# Substitutions in a nanobody against a Pseudidiomarina phosphatase–kinase protein

The site poses a mixed chemical problem: a small nonpolar patch, carried on helices, lies among glutamines and side chains of both charges. A binder that covers the patch must also accommodate these polar neighbors, which are costly to take out of water without a partner.

The target is a Pseudidiomarina protein annotated as a DSP-PTPase phosphatase fused to an NAD+ kinase domain, and the sequence here may be one domain of it. The binder is a 112-residue nanobody. All structures and binding outcomes below come from prediction, and none is measured.

Target sequence: MRFLSALSASFVALVLLSGCNQGEPSVNSIPVEVADVSNIHHPNTEHFTAGQPTEAQLATFAELGVTTVVNLRGEQEMADINEAQWTNNLGMRYYHLPVAGGDDLTRENVAEFHRIMSANEGEKTLLHCASSNRVGAMMALRAAWFQGASKQEALVKGQEYGMRSLAPMVEKLLSE

Starting nanobody: EVQLVESGGGLVQAGGSLRLSCVASGINSNLRNAAWYRQPPGNERDWVATIAGSNIDYADSVKGRFTVSRDNAKNTLYLQMNSLEPEDTATYYCWDFSNLIWGQGTLVTVSS

Co-folded model of the target and the binder:
Amino acid sequence: MRFLSALSASFVALVLLSGCNQGEPSVNSIPVEVADVSNIHHPNTEHFTAGQPTEAQLATFAELGVTTVVNLRGEQEMADINEAQWTNNLGMRYYHLPVAGGDDLTRENVAEFHRIMSANEGEKTLLHCASSNRVGAMMALRAAWFQGASKQEALVKGQEYGMRSLAPMVEKLLSE
Amino acid sequence: EVQLVESGGGLVQAGGSLRLSCVASGINSNLRNAAWYRQPPGNERDWVATIAGSNIDYADSVKGRFTVSRDNAKNTLYLQMNSLEPEDTATYYCWDFSNLIWGQGTLVTVSS
């Protein structure tokens, strides 16, 4: 009978972090087709975060397999932008949960955000506001308040999703 | 214990340059997830720039004038500030958000 002692060199592809920059990559690469979208981040295979996309950029996200758009911009910010119509015409699911600023980082809004995100788990999703800052804040608060993350884990997740100027406020909210 | 120490602040005339340093020490101090914030006199702390892994982002007010870099061997985060304006006057803070540690701040004063 045969013996396979010699085996199979399971090669493991070396993932070399070759530094043109000074940090390790912690996010997925951004597809070239959407690299020009304002403040774009790609924290994992399911999620993109960004600032306000154009109608043409939304069409490109749809071609990349995005099925769900979550918009956190306030009502006044969206007064001249018919994004619901754009996303409906592209066959994407659209959620508008207004978070106008830090005063809207409430338990009620984060609970609704958690419901939206949980209902669309497994779907490729674009989350956006004007710059991803509010998206990151909501992701941090969701992680801590509804998903059992530590304060440290929540703040890192928020930063990965684009939290920037809201980070000190979120840190304070997580310390109560 | 992780500690962050900022340095390089000072008085500079408008149009000038400064380079701020943030040196981290202690276990797990690598500044891979870190940011610069500033607090203008009498105002709240404003975001300046963030490095999260390989991702580097800047506030619109400093984009093109300020550059973040990291020296992993020295465990140091830098903020190169060029074309300084009086509105850049603030205490600048380094934040390591993986360790939840703020530095003590370094004062930058930009005179006309």

Numbering runs sequentially along each chain and follows no antibody scheme.

In the starting model, the binder's CDR3 covers the helical patch. Binder W95 lies against target L155, A167 and E171, binder F97 against V156 and Q159, and binder L100 against K151, Q152 and L155. Binder Y37, W47, T50 and D57 gather around the target's loop residue R164. Each round is compared with the template, meaning the best design so far.

## Round 1: D57->P and F97->N

D57->P with F97->N is expected to weaken binding greatly. In the template, D57 of CDR2 forms a salt bridge with target R164 and a hydrogen bond with target H41, while F97 covers target V156 and Q159. The variant has no reliable placement on the target. Proline removes a charge and asparagine removes a nonpolar ring, so either could be responsible. The starting design remains the template.

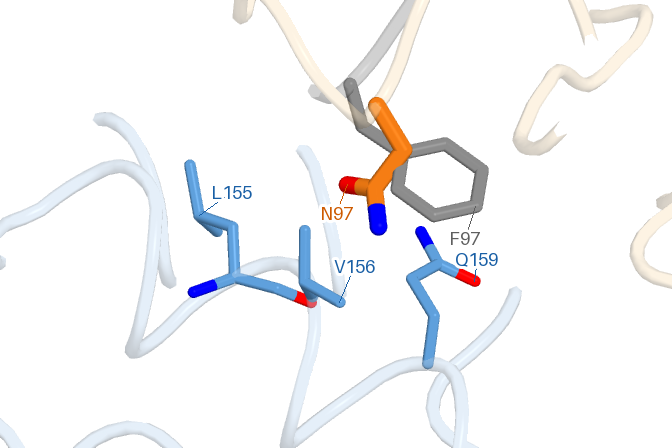
F97->N laid onto the earlier pose near target L155, V156 and Q159, with the old side chain gray, the new one orange and target residues blue. Each close-up shows one of several predicted models, with close polar atoms joined by dashes; a bond that most other predictions lack is treated as absent in the text.

## Round 2: F97->Y

The model output for F97->Y is severely impaired binding. Tyrosine adds only a hydroxyl to the ring that rests on target V156 and Q159, yet no dependable complex emerges. The position may lack room for the extra group, or may bury it without a partner. F97 stays.

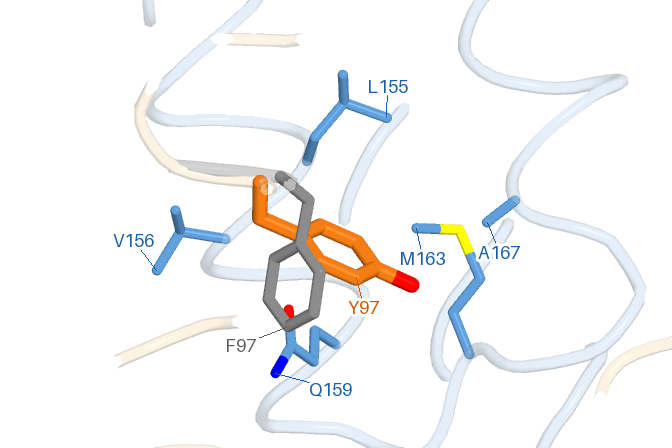
F97->Y beside target L155, V156, Q159, M163 and A167.

## Round 3: F97->L

With F97->L under evaluation, the variant is predicted to bind about as tightly as the template. Leucine keeps target Q159 but loses V156, and the binder moves. Binder A52 now reaches target Q159, binder W95 trades target L155 for P168, and binder W102 loses its hydrogen bond to target E171. A smaller nonpolar residue seems tolerable, perhaps because the new contacts offset the lost ones. The template is unchanged.

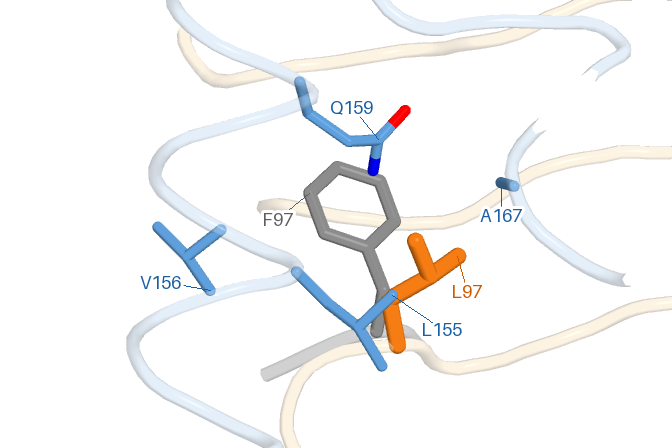
F97->L beside target L155, V156, Q159 and A167.

## Round 4: R32->K and S98->Q

In the modelled complex, R32->K with S98->Q is an affinity-enhancing change. In CDR1, R32 only grazes target E24, and lysine makes no lasting contact. In CDR3, the backbone hydrogen bond from S98 to target Q152 gives way to faint contact with Q152 and V156. These contacts do not explain the gain, and neither substitution can take sole credit. Both enter the template.

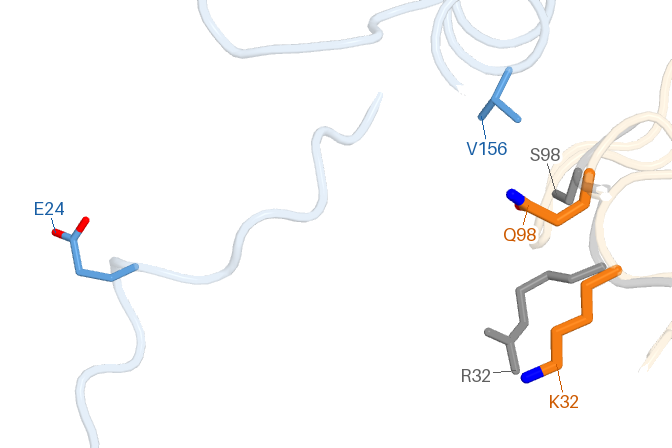
S98->Q and R32->K with target E24 and V156.

## Round 5: Q98->G

What Q98->G does to predicted binding is essentially nothing. Glycine replaces the faint glutamine contacts with a backbone hydrogen bond to target Q152, while binder D57 loses its packing against target R164. The glutamine side chain appears dispensable, but the template keeps it.

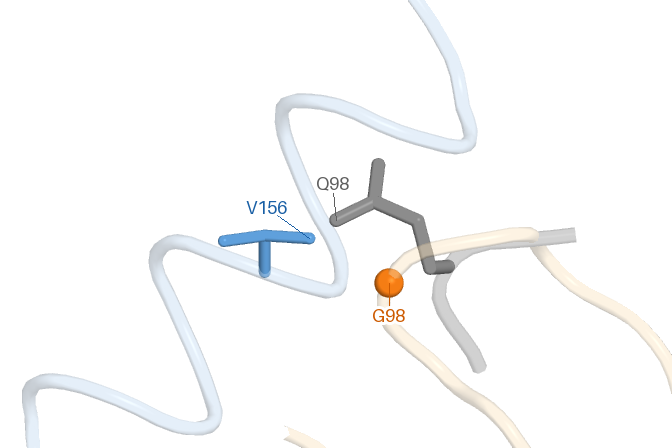
Q98->G beside target V156.

## Round 6: Q98->G and L100->D

Q98->G with L100->D is expected to improve binding. Position 98 brushes target Q152 and V156 both before and after. L100 rests against target K151 and Q152, whereas aspartate lies against K151, L155 and E171 and forms a salt bridge with K151.

Glycine alone is neutral, which points to the aspartate, at least alongside G98. Pairing with the lysine may be one useful way to hold this edge of the site, despite the nearby negative charge of target E171. Both substitutions are carried forward.

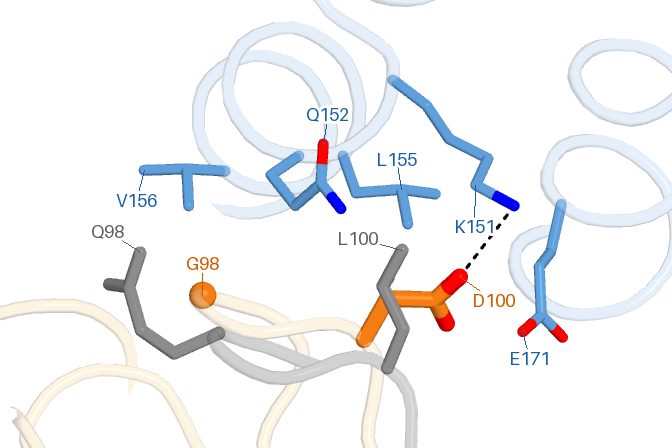
L100->D and Q98->G with target K151, Q152, L155, V156 and E171.

## Round 7: A34->T

For A34->T, the model returns unaltered binding. Neither residue at this CDR1 position keeps up a contact with the target, which probably explains why the larger, more polar side chain matters so little. The template retains A34.

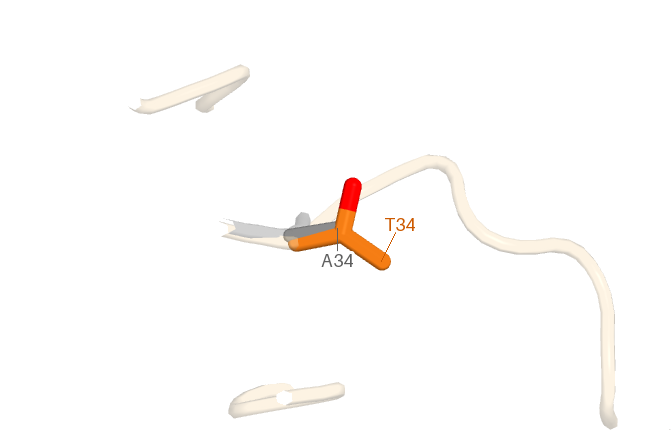
A34->T, with no target residue close enough to draw.

## Round 8: N33->T

Here the substitution is N33->T, and the variant is predicted to bind far more loosely than the template. N33 of CDR1 sits against target V156, and with threonine the binder cannot be placed with confidence. Both residues are small and polar, so shape may be the issue: threonine branches next to the backbone and could disturb the contact or the loop. N33 stays.

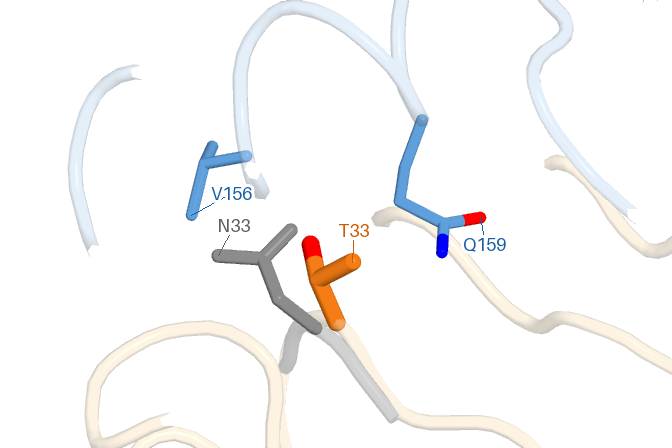
N33->T laid onto the earlier pose, with target V156 and Q159.

## Round 9: N99->W

In the computed complex, N99->W is a strongly affinity-reducing change. Both side chains merely skim target Q152, and the losses appear elsewhere. Target E171 loses its packing with binder D100 and its hydrogen bond with binder W102. The bulky indole may distort CDR3 and pull its neighbors out of position. It is not kept.

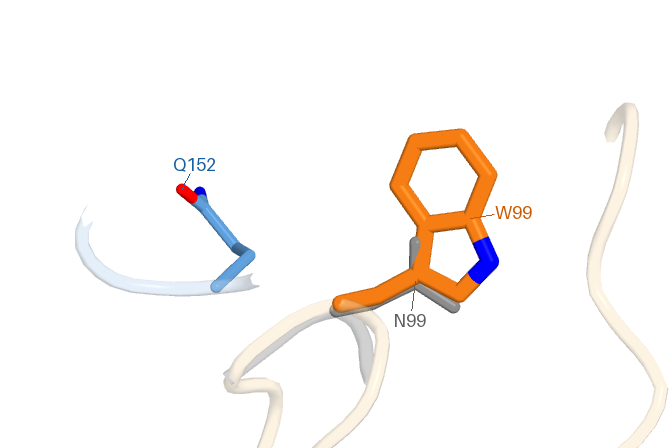
N99->W beside target Q152.

## Round 10: T50->Y and G98->L

The predicted effect of T50->Y with G98->L is to reduce binding sharply. In the template, T50 lies against target R164 and G98 grazes target Q152 and V156. The variant yields no trustworthy arrangement. Both substitutions add bulk, so crowding at either place is plausible, but their effects cannot be separated. Neither is adopted.

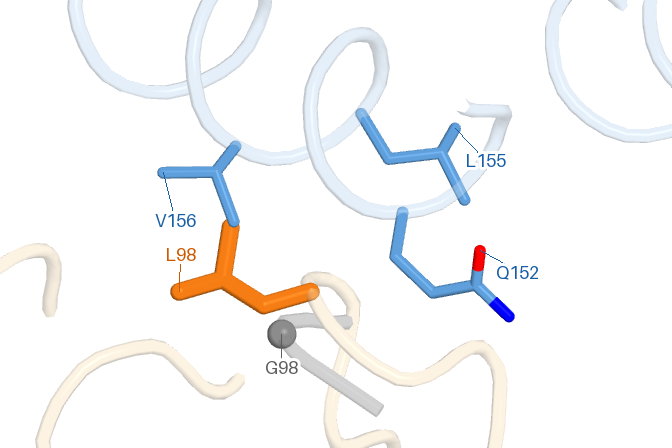
G98->L laid onto the earlier pose, with target Q152, L155 and V156.

## Round 11: S54->F and F97->I

S54->F with F97->I is expected to weaken binding. Position 54 in CDR2 has no persistent target contact in either form. Isoleucine keeps target V156 and Q159 and adds L155, but binder W95 loses target E171. A branched side chain may fit the patch less well than a flat ring, although an indirect effect of F54 is also possible. The template stands.

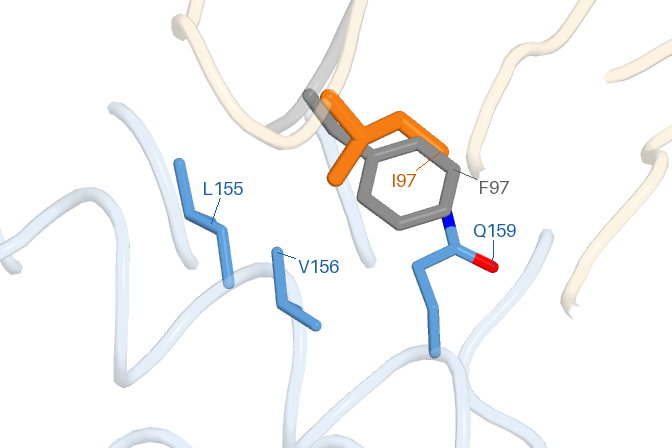
F97->I beside target L155, V156 and Q159.

## Round 12: F97->T and D100->W

The model output for F97->T with D100->W is greatly impaired binding. The pair removes both the ring over target V156 and Q159 and the salt bridge to target K151, and no credible binding geometry remains. Either loss, or the bulk of tryptophan, could account for this. Neither substitution goes forward.

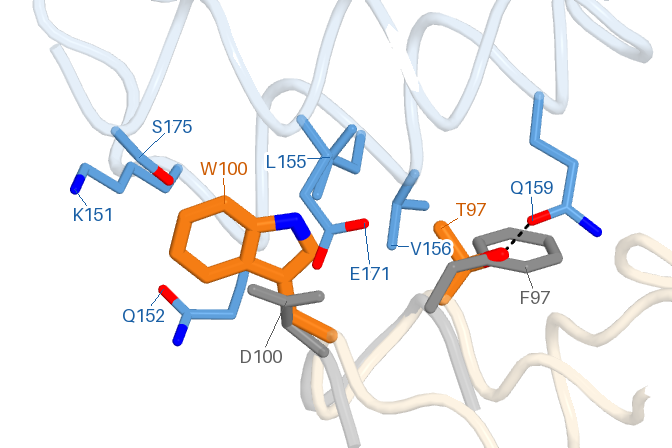
D100->W and F97->T with target K151, Q152, L155, V156, Q159 and E171.

## Round 13: N55->P and D100->L

The pair under evaluation is N55->P and D100->L, and the variant is predicted to bind about as tightly as the template. Proline drops a marginal contact between CDR2 and target V27. Leucine gives up the salt bridge and rests against target K151 and Q152, while the backbone of binder G98 gains a hydrogen bond to Q152.

The salt bridge therefore seems replaceable. The new hydrogen bond and relief from repulsion near target E171 may compensate, or the proline may contribute. The template keeps N55 and D100.

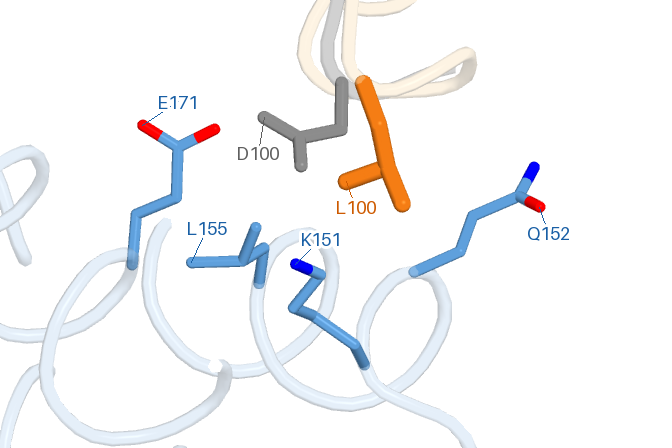
D100->L beside target K151, Q152, L155 and E171.

## Round 14: N99->T

In the modelled complex, N99->T is an affinity-enhancing change. Threonine, like asparagine, only brushes target Q152, but the binder settles in a different position. The direct contact does not explain the gain, which may come from an effect on the shape of CDR3. T99 enters the template.

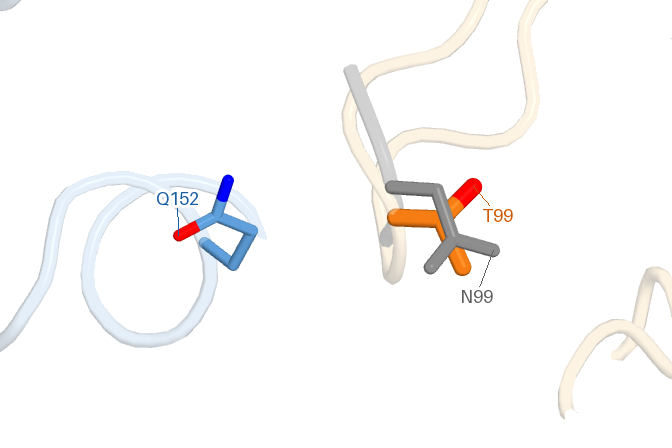
N99->T beside target Q152.

## Round 15: F97->H and T99->H

Relative to the template, F97->H with T99->H cuts predicted binding steeply. In the template, F97 now covers target L155, V156 and Q159, and T99 skims target Q152. The variant finds no reliable seat on the target. A polar ring may suit the nonpolar patch poorly, and a larger residue at 99 may unsettle the loop, but neither effect is isolated. The template is unchanged.

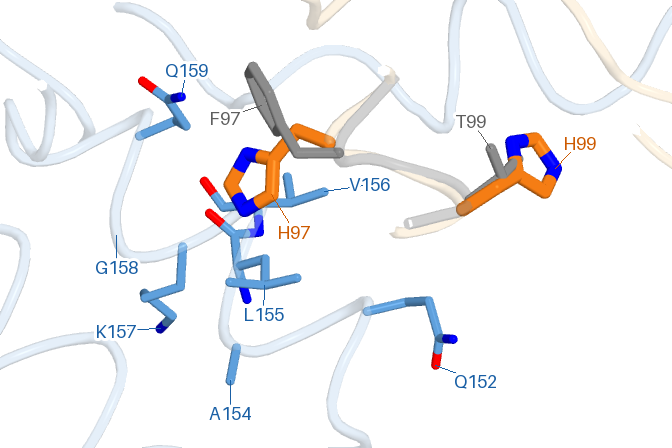
F97->H and T99->H laid onto the earlier pose, near target residues including Q152, L155, V156 and Q159.

## The resulting design

The best design is the template from round 14, which carries R32->K, S98->G, N99->T and L100->D relative to the start. It is predicted to bind far better than the starting nanobody, with moderate confidence in the modelled interface.

Final nanobody: EVQLVESGGGLVQAGGSLRLSCVASGINSNLKNAAWYRQPPGNERDWVATIAGSNIDYADSVKGRFTVSRDNAKNTLYLQMNSLEPEDTATYYCWDFGTDIWGQGTLVTVSS

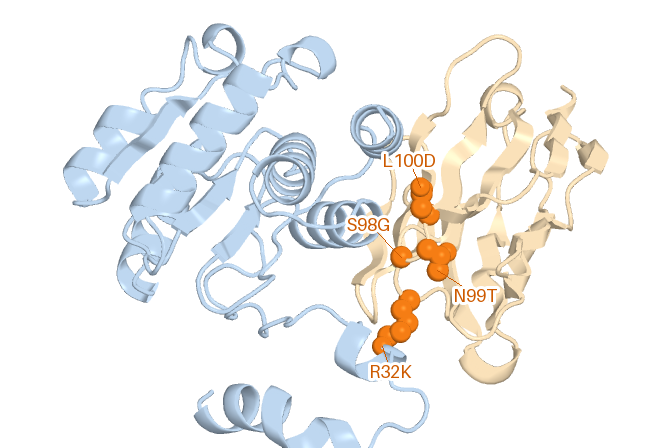
The whole final complex, with the target pale blue, the binder pale orange and the side chains that differ from the start as orange spheres.

## What this target wants from a binder

The predictions favor nonpolar cover for the helical patch, with binder W95 over target L155 and A167 and binder F97 over L155, V156 and Q159. Leucine is tolerated at 97, but tyrosine is not, and every pair that puts a polar residue there also fares badly. Beside target V156, binder position 33 prefers asparagine to threonine.

Around target R164, the favored design keeps binder Y37, W47, T50 and the acidic D57, which also hydrogen-bonds to target H41. Binder W102 hydrogen-bonds to target E171. These residues and W95 are never varied alone, so their importance is inferred from their contacts.

At the edge of CDR3, the predictions favor threonine at 99 and accept glycine or glutamine at 98. Aspartate at 100 suits target K151, although leucine does about as well when accompanied by P55. They argue against tryptophan at 99 and, on the weaker evidence of paired substitutions, against proline at 57, leucine at 98 and large aromatics at 50 or 100.